A binder at this site has to cover exposed aromatic and aliphatic side chains, spread over strands and a helix, while accommodating the charged and polar groups among them. Burying nonpolar surface generally helps association, but burying a polar group without a partner carries a cost. The target is a bacterial BrnT family toxin, and the binder is a nanobody. All structures and changes in binding described here are computed predictions, with none measured in the laboratory.

Target sequence: MIKFDWDPAKAASNLRKHGVSFEEAKSVFYDEFAIQFYDASHSSDEERFLMLGMSSGAHLLLVCHCERDSGGVIRIISARKATQHESSFYGQ

Starting nanobody: EVQLVESGGGQVETGGSLRLSCQASGSIESFNAMAWFRQRPGKEREFVATINIGTGRTTYGSSVKGRFTISRDNAKSTVYLQMNSLKPEDTAVYYCYAFSFDDYSWGQGTQVTVSS

Predicted structure:
């Protein structure tokens, strides 16, 4: 099982702003076809990544995350639905 | 705001080659991915190729796989599209595209015309 964690206030804010729960967002990490991007502009103290993948709710999501506990835990930072053009990168 | 400027378009015969360039006004390392899209006459804009800026992984649309190669030069803030074995069906305006979680940018396009 993949271990996840997040700030509950961030999760609530993200749900209100983007309509995506972090519970749904974590399901993206089980998509074997998901594509990961390195987020160099936000990777100063810890490496940040974006994951583009299909959720349990059948939505294509873009999930911002980093690793904690030397890679033992994935921390979810933000999540939103992918745009039409971003969807083109998936399934290619 | 990062601006993208395409160049290298032009007219070429079937079977020929062209190399497109997309120069960014700032570092491309600020984007998560860069890509090429194209719009053929009377058609919607379609995906051509993408490069994952962090990993260097590339992905191609089925109609161009094996003929086109996307690459980058971070020092020059430039992404390239090497187009080989060109066909009349490749005639289109080619657009450079870049995205991050919060932002995206399009170039203004460069025309590629492949004659019979």
């Amino acid at each position: 099982m993949i271990k996840f964690d997040w700030d509950p206030a961030k999760a609530a804010s993200n749900l209100r702003k983007h309509g995506v729960s972090f519970e749904e967002a974590k399901s993206v990490f089980y998509d074997e076809f998901a594509i990961q991007f390195y987020d160099a502009s936000h990777s100063s103290d810890e490496e940040r990544f974006l994951m583009l993948g299909m959720s349990s709710g059948a939505h294509l999501l873009l999930v911002c995350h980093c690793e904690r506990d030397s890679g033992g835990v994935i921390r979810i930072i933000s999540a939103r639905k992918a745009t039409q053009h971003e969807s083109s990168f998936y399934g290619q | 705001e990062v601006q993208l400027v395409e160049s290298g378009g032009g007219q070429v015969e079937t079977g020929g080659s062209l190399r497109l360039s997309c120069q960014a006004s700032g570092s491309i390392e600020s984007f998560n991915a860069m890509a090429w899209f194209r719009q053929r006459p009377g058609k919607e804009r379609e995906f051509v190729a993408t490069i994952n800026i962090g990993t260097g992984r590339t992905t191609y649309g089925s109609s161009v796989k094996g003929r086109f190669t996307i690459s980058r030069d971070n020092a020059k803030s430039t992404v390239y599209l090497q187009m080989n074995s060109l066909k009349p069906e490749d005639t289109a305006v080619y657009y450079c595209y870049a995205f991050s979680f919060d932002d995206y940018s399009w170039g203004q396009g460069t025309q590629v015309t492949v004659s019979s």

Residues are numbered sequentially along each chain, without an antibody numbering scheme. In the starting model, the binder's CDR3 places F99 and F101 against the target's strands, while Y97 and several framework aromatics meet the helical stretch bearing target H85 and F89. CDR1 and CDR2 gather around target F37. Each variant is made from the best design so far and compared with it.

The first variant combines T59M in CDR2 with Y97N and S100H in CDR3, and is computed to be strongly unfavorable. In the starting design, binder T59 rests on target Q92, Y97 lies against target H85 and F89, and S100 grazes target R80 and E86. The variant cannot be placed with confidence, so its contacts are unknown. Losing the tyrosine ring is a plausible cause, though the replacements cannot be judged separately.

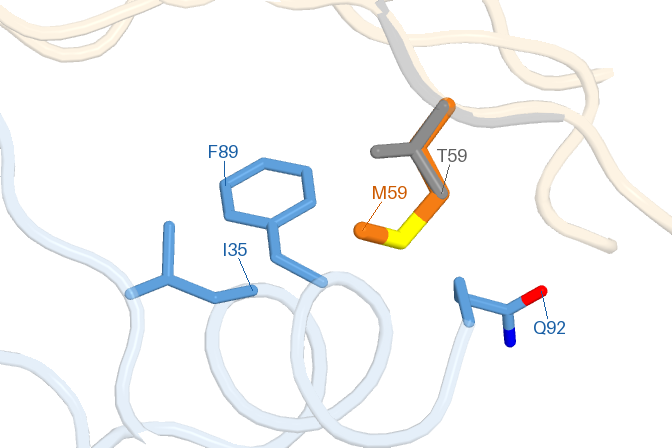
T59M near target I35, F89 and Q92, with the variant laid onto the earlier pose, the old side chain gray, the new one orange and target residues blue. Dashes in these pictures mark polar contacts in a single prediction; some don't hold up in repeat predictions, and the text doesn't count them.

F101I, in CDR3, is computed to be unfavorable. The phenylalanine sits among target L50, L62, C64, S78, A79 and R80, and its backbone forms a hydrogen bond with R80. With isoleucine, no reliable pose emerges. Both side chains are hydrophobic, so the inference is that this pocket needs the reach and flat face of a ring. The starting design is retained.

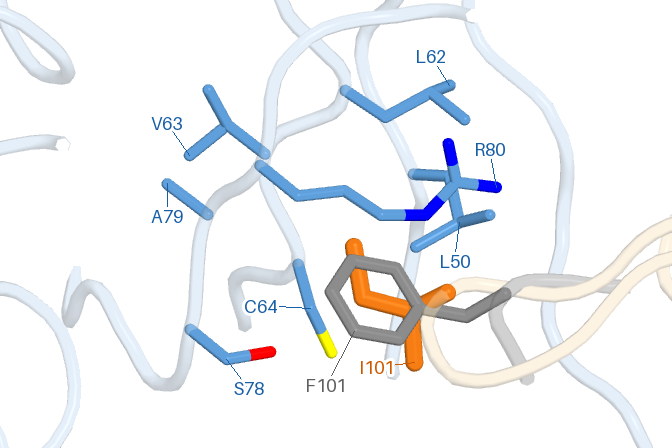
F101I with target L50, L62, C64 and R80.

For E29S in CDR1, the computed effect is neutral. The glutamate only brushes target A40 and S41, and the serine still brushes S41. A charge at the rim with no close partner probably contributes little, and the replacement is not kept.

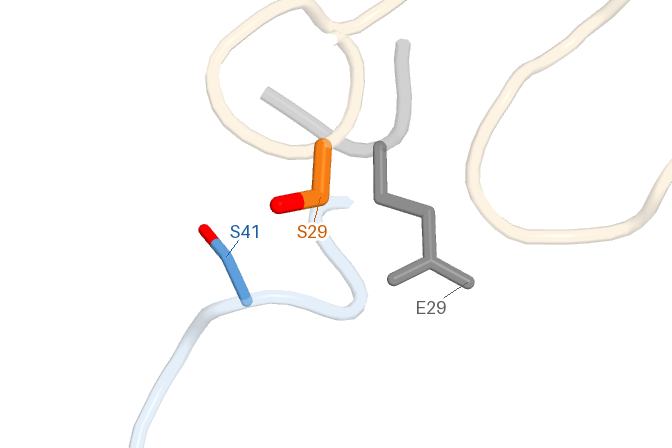
E29S beside target S41.

Also in CDR1, N32A is computed to be strongly favorable. The asparagine touches target F37 and L50 and forms a hydrogen bond with the backbone of target Y38, whereas alanine keeps only the F37 contact. The contacts alone do not explain the gain. Perhaps the amide costs more to strip of water and fit here than its hydrogen bond repays. This variant becomes the best design so far.

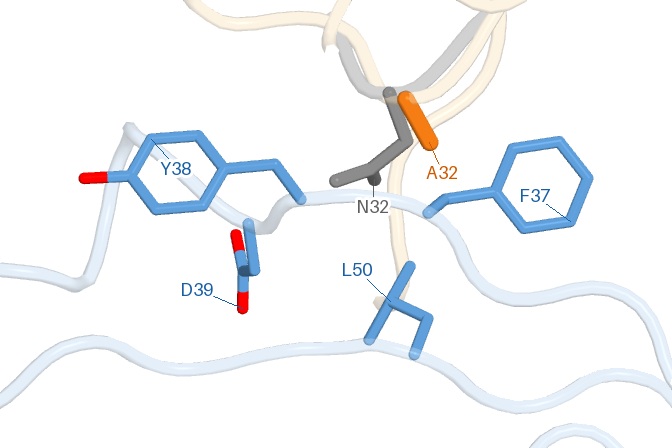
N32A with target F37, Y38, D39 and L50.

Together, R57G in CDR2 and S100T and Y104E in CDR3 are computed to be favorable. Binder position 57 loses a glancing contact with target Q92. T100 stays lightly against target R80 and E86 but no longer grazes L50, and E104 just reaches target T83 and H85, where the tyrosine had no lasting contact. These peripheral changes could act through charge or loop shape, but none can be credited individually. All three are carried forward with A32.

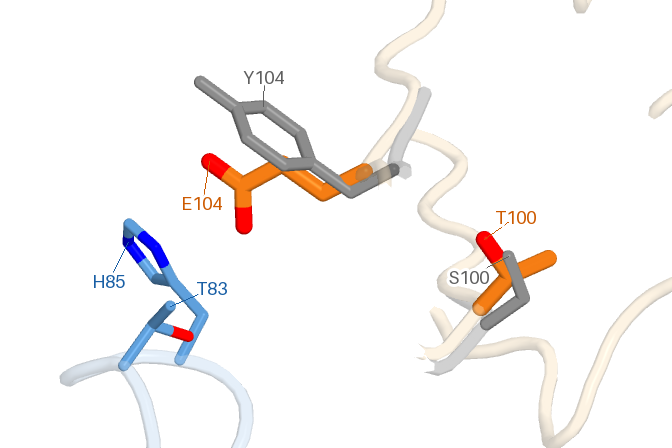
S100T and Y104E, with target T83 and H85.

S30D in CDR1 makes no appreciable computed difference. The serine skims target A40, and the aspartate skims both A40 and S41. Like its neighbor at 29, this position seems too lightly engaged for a charge to matter, so serine stays.

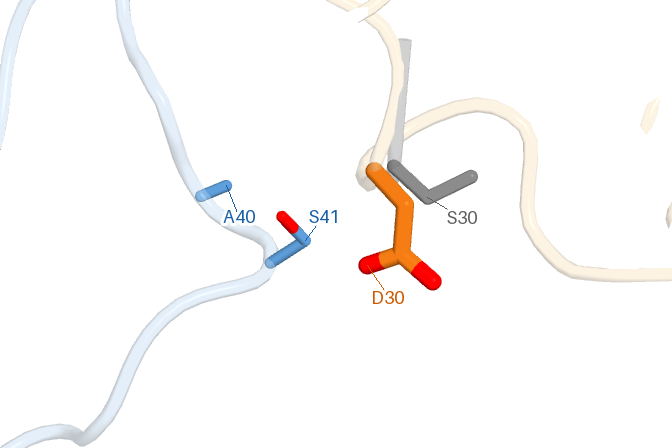
S30D beside target A40 and S41.

The next variant carries A32M in CDR1, N52M in CDR2 and Y97S in CDR3, and the computed result is very unfavorable. Binder M32 extends beyond target F37 to L50, L62 and E86, while binder F99 loses target F37 and L62, as though displaced. M52 keeps target F37 and adds I35, but gives up the asparagine's hydrogen bond to the backbone of target Q36. S97 no longer reaches target H85 or F89. New contacts with H85, packing from binder F99 and a hydrogen bond from E104, do not appear to compensate. Any of the replacements could be responsible.

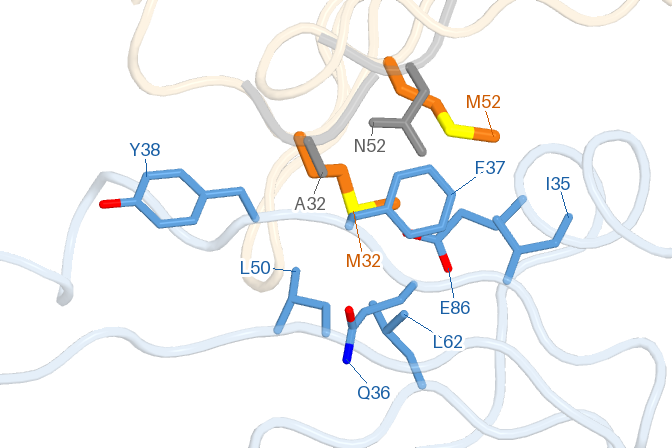
A32M and N52M with target I35, Q36, F37, L50, L62 and E86.

A35V, at the end of CDR1, is computed to be unfavorable. Valine touches target F89 just as alanine does, but the surrounding contacts suffer: binder F37 and F47 lose target S88, and binder T50 loses F89. The added methyl groups probably hold the target helix away from the nanobody's face. Alanine is retained.

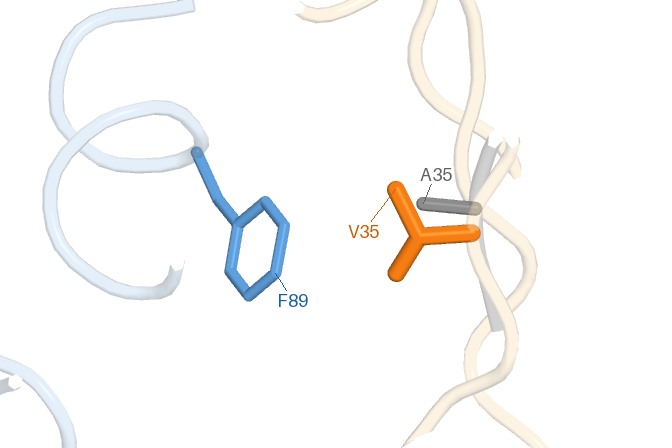
A35V against target F89.

With T59D in CDR2, predicted binding is essentially unchanged. The threonine lies against target Q92, and the aspartate finds no stable partner. That contact therefore looks dispensable, although nothing is gained by removing it and T59 stays.

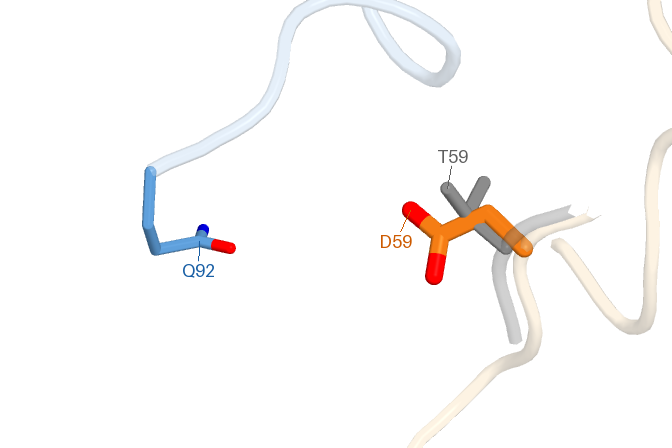
T59D near target Q92.

The replacement T50W, also in CDR2, is computed to be neutral. Threonine meets target F89, and the indole ring spreads across target I35, F37 and F89. There is evidently room for it in the model, but the broader contact brings no clear benefit, and it is not adopted.

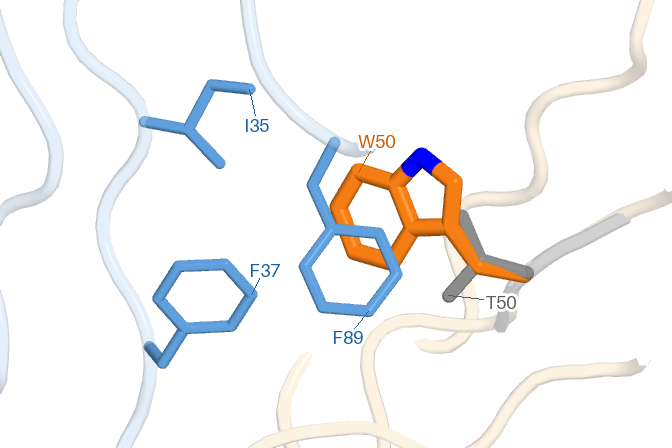
T50W with target I35, F37 and F89.

Combining A32T in CDR1 with F99L and F101W in CDR3 is computed to be highly unfavorable. Binder T32 adds target Y38, D39 and L50 to its contact with target F37. L99 keeps target E86 and F89 but loses F37 and L62, so it no longer links the helix to the strands. W101 preserves the phenylalanine's contacts, including the backbone hydrogen bond. The changed contacts point toward positions 32 and 99 without distinguishing between them.

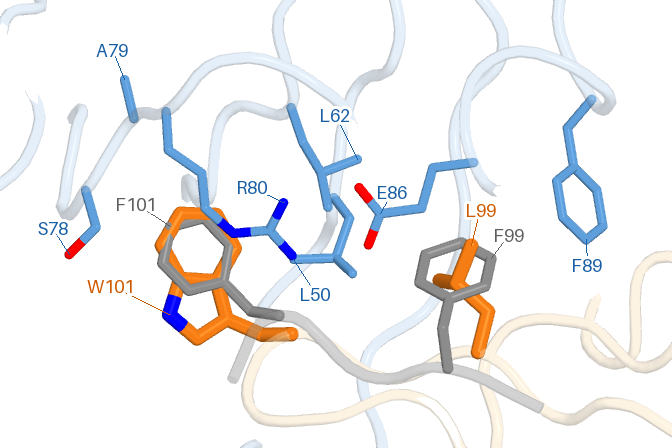
F101W and F99L with target L50, L62, R80, E86 and F89.

F101Y alone leaves the computed outcome about the same. Tyrosine occupies the same pocket and keeps its backbone hydrogen bond to target R80, while trading packing on target A79 for hydrogen bonds to the A79 backbone and to S78. These bonds may merely repay the cost of burying a hydroxyl. The best design so far keeps phenylalanine.

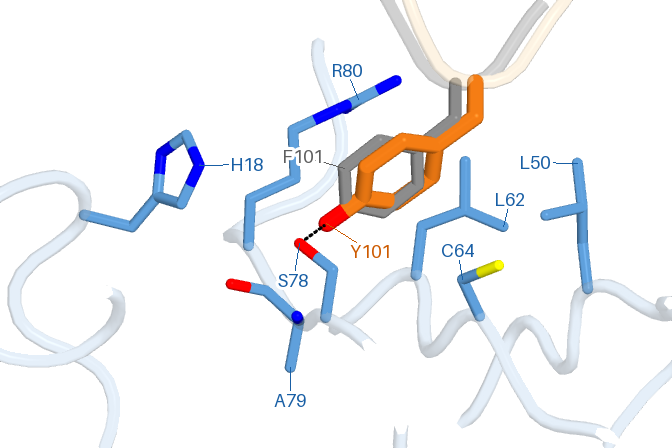
F101Y with target L50, L62, C64, S78, A79 and R80.

When A32R and F99Y accompany F101Y, the variant is computed to be strongly unfavorable. Its pose is too uncertain to show what becomes of the contacts with target F37, L62 and their neighbors. Since F101Y is tolerated alone, the loss probably involves the long, charged arginine, the hydroxyl at 99, or both, in a largely nonpolar region.

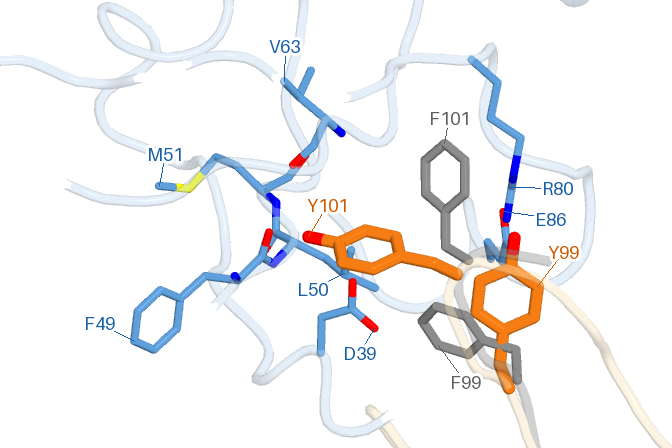
F101Y and F99Y, with the variant laid onto the earlier pose, near target D39, L50, R80 and E86.

On its own, F101W is computed to be neither favorable nor unfavorable. Tryptophan retains the pocket contacts and adds target V63. Elsewhere, binder A33 gains target F89 and E104 settles against target T83, while binder F99 loses target L62. The pocket seems to accept a larger ring without rewarding it, which further implicates A32T or F99L in the earlier combination. Phenylalanine again stays.

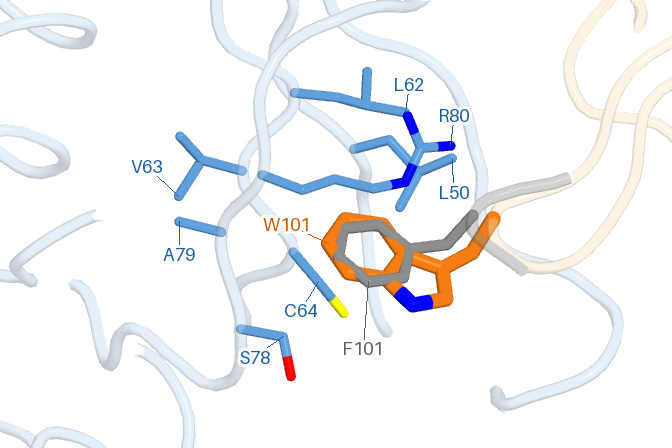
F101W with target L50, L62, V63, C64 and R80.

A large unfavorable effect is computed for N52D, Y97L and F101T together. No dependable pose remains to inspect. Aspartate lacks the amide donor that binder N52 can offer the target Q36 backbone, leucine removes the ring beside target H85 and F89, and threonine is probably too small for the pocket at 101. That last inference agrees with F101I, but the individual costs are unresolved.

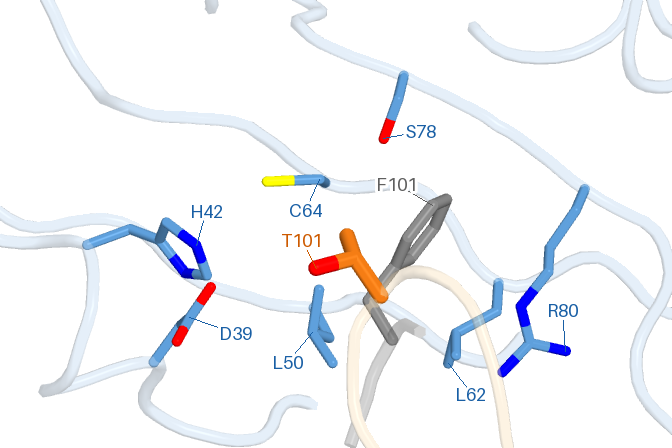
F101T with target L50, L62, C64, S78 and R80.

The variant with A35R, F99L and F101T is computed to be markedly unfavorable. It too lacks a trustworthy pose. Arginine brings bulk and charge to a position facing target F89 where even valine is disfavored, and both CDR3 phenylalanines that cover target L62 are gone. Several causes are therefore plausible.

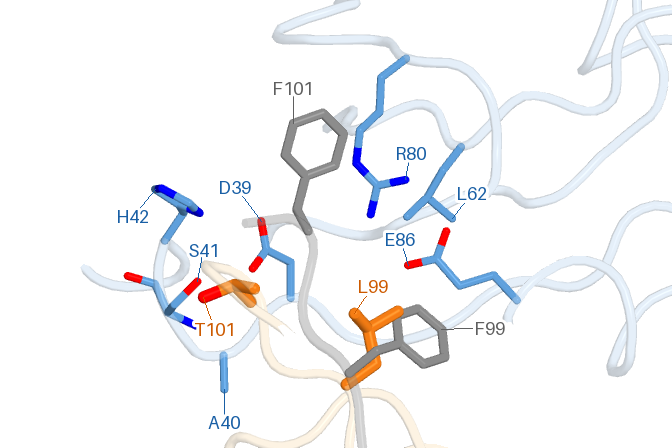
F101T and F99L, with the variant laid onto the earlier pose, near target H42, L62, R80 and E86.

For A32L, T59S and F101W in combination, the computed change is strongly unfavorable. Binder L32 keeps target F37 and reaches on to D39 and L50, while S59 still meets target Q92. W101 retains its backbone hydrogen bond but loses packing on target A79 and R80, and binder F47 loses target F89. Because F101W and a different replacement at 59 are each tolerated alone, crowding by leucine is the likeliest explanation, although it is not tested separately.

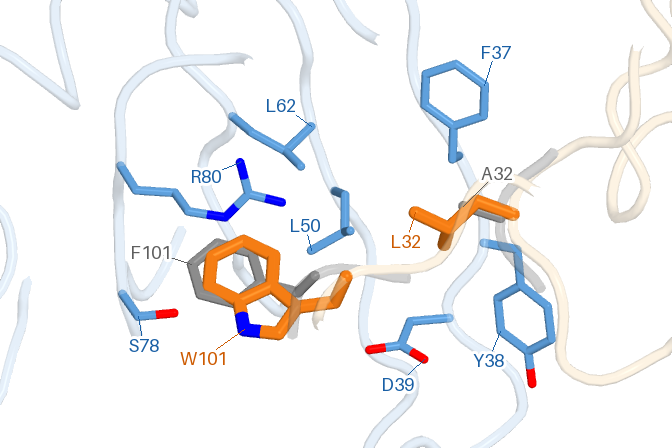
F101W and A32L with target F37, D39, L50, L62 and R80.

The best design overall carries N32A, R57G, S100T and Y104E. It is computed to be much more favorable than the starting nanobody, and its interface is predicted with confidence.

Final nanobody: EVQLVESGGGQVETGGSLRLSCQASGSIESFAAMAWFRQRPGKEREFVATINIGTGGTTYGSSVKGRFTISRDNAKSTVYLQMNSLKPEDTAVYYCYAFTFDDESWGQGTQVTVSS

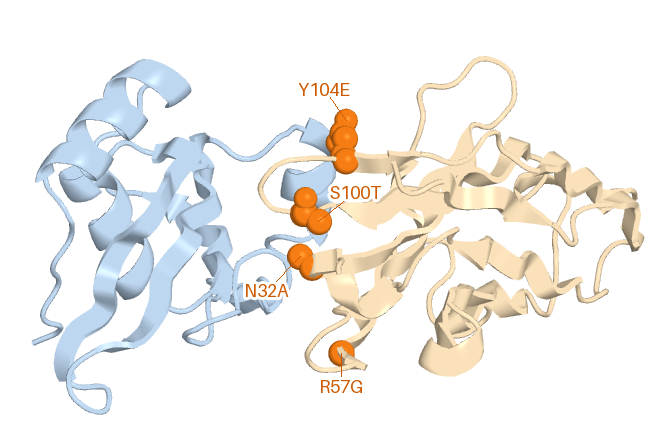
The final complex, with the target pale blue, the binder pale orange and side chains that differ from the start as orange spheres.

The predictions favor an aromatic ring at binder position 101, in the pocket around target L50, L62 and C64. Phenylalanine, tyrosine and tryptophan serve about equally, and isoleucine falls short. They also favor small side chains near the target's exposed rings, with alanine at binder 32 against target F37 and at binder 35 against target F89. Every larger residue tried at either position appears in a less favorable design, although often alongside other replacements.

Binder F99 bridging the strands and helix, Y97 against target H85 and F89, and N52 bonding to the target Q36 backbone all look worth preserving, on evidence that comes only from combined replacements. G57, T100 and E104 are favored as a set, while binder positions 29, 30, 50 and 59 tolerate the single replacements tried. What the predictions discourage is removing the central aromatic rings or crowding positions 32 and 35 for the sake of extra contact.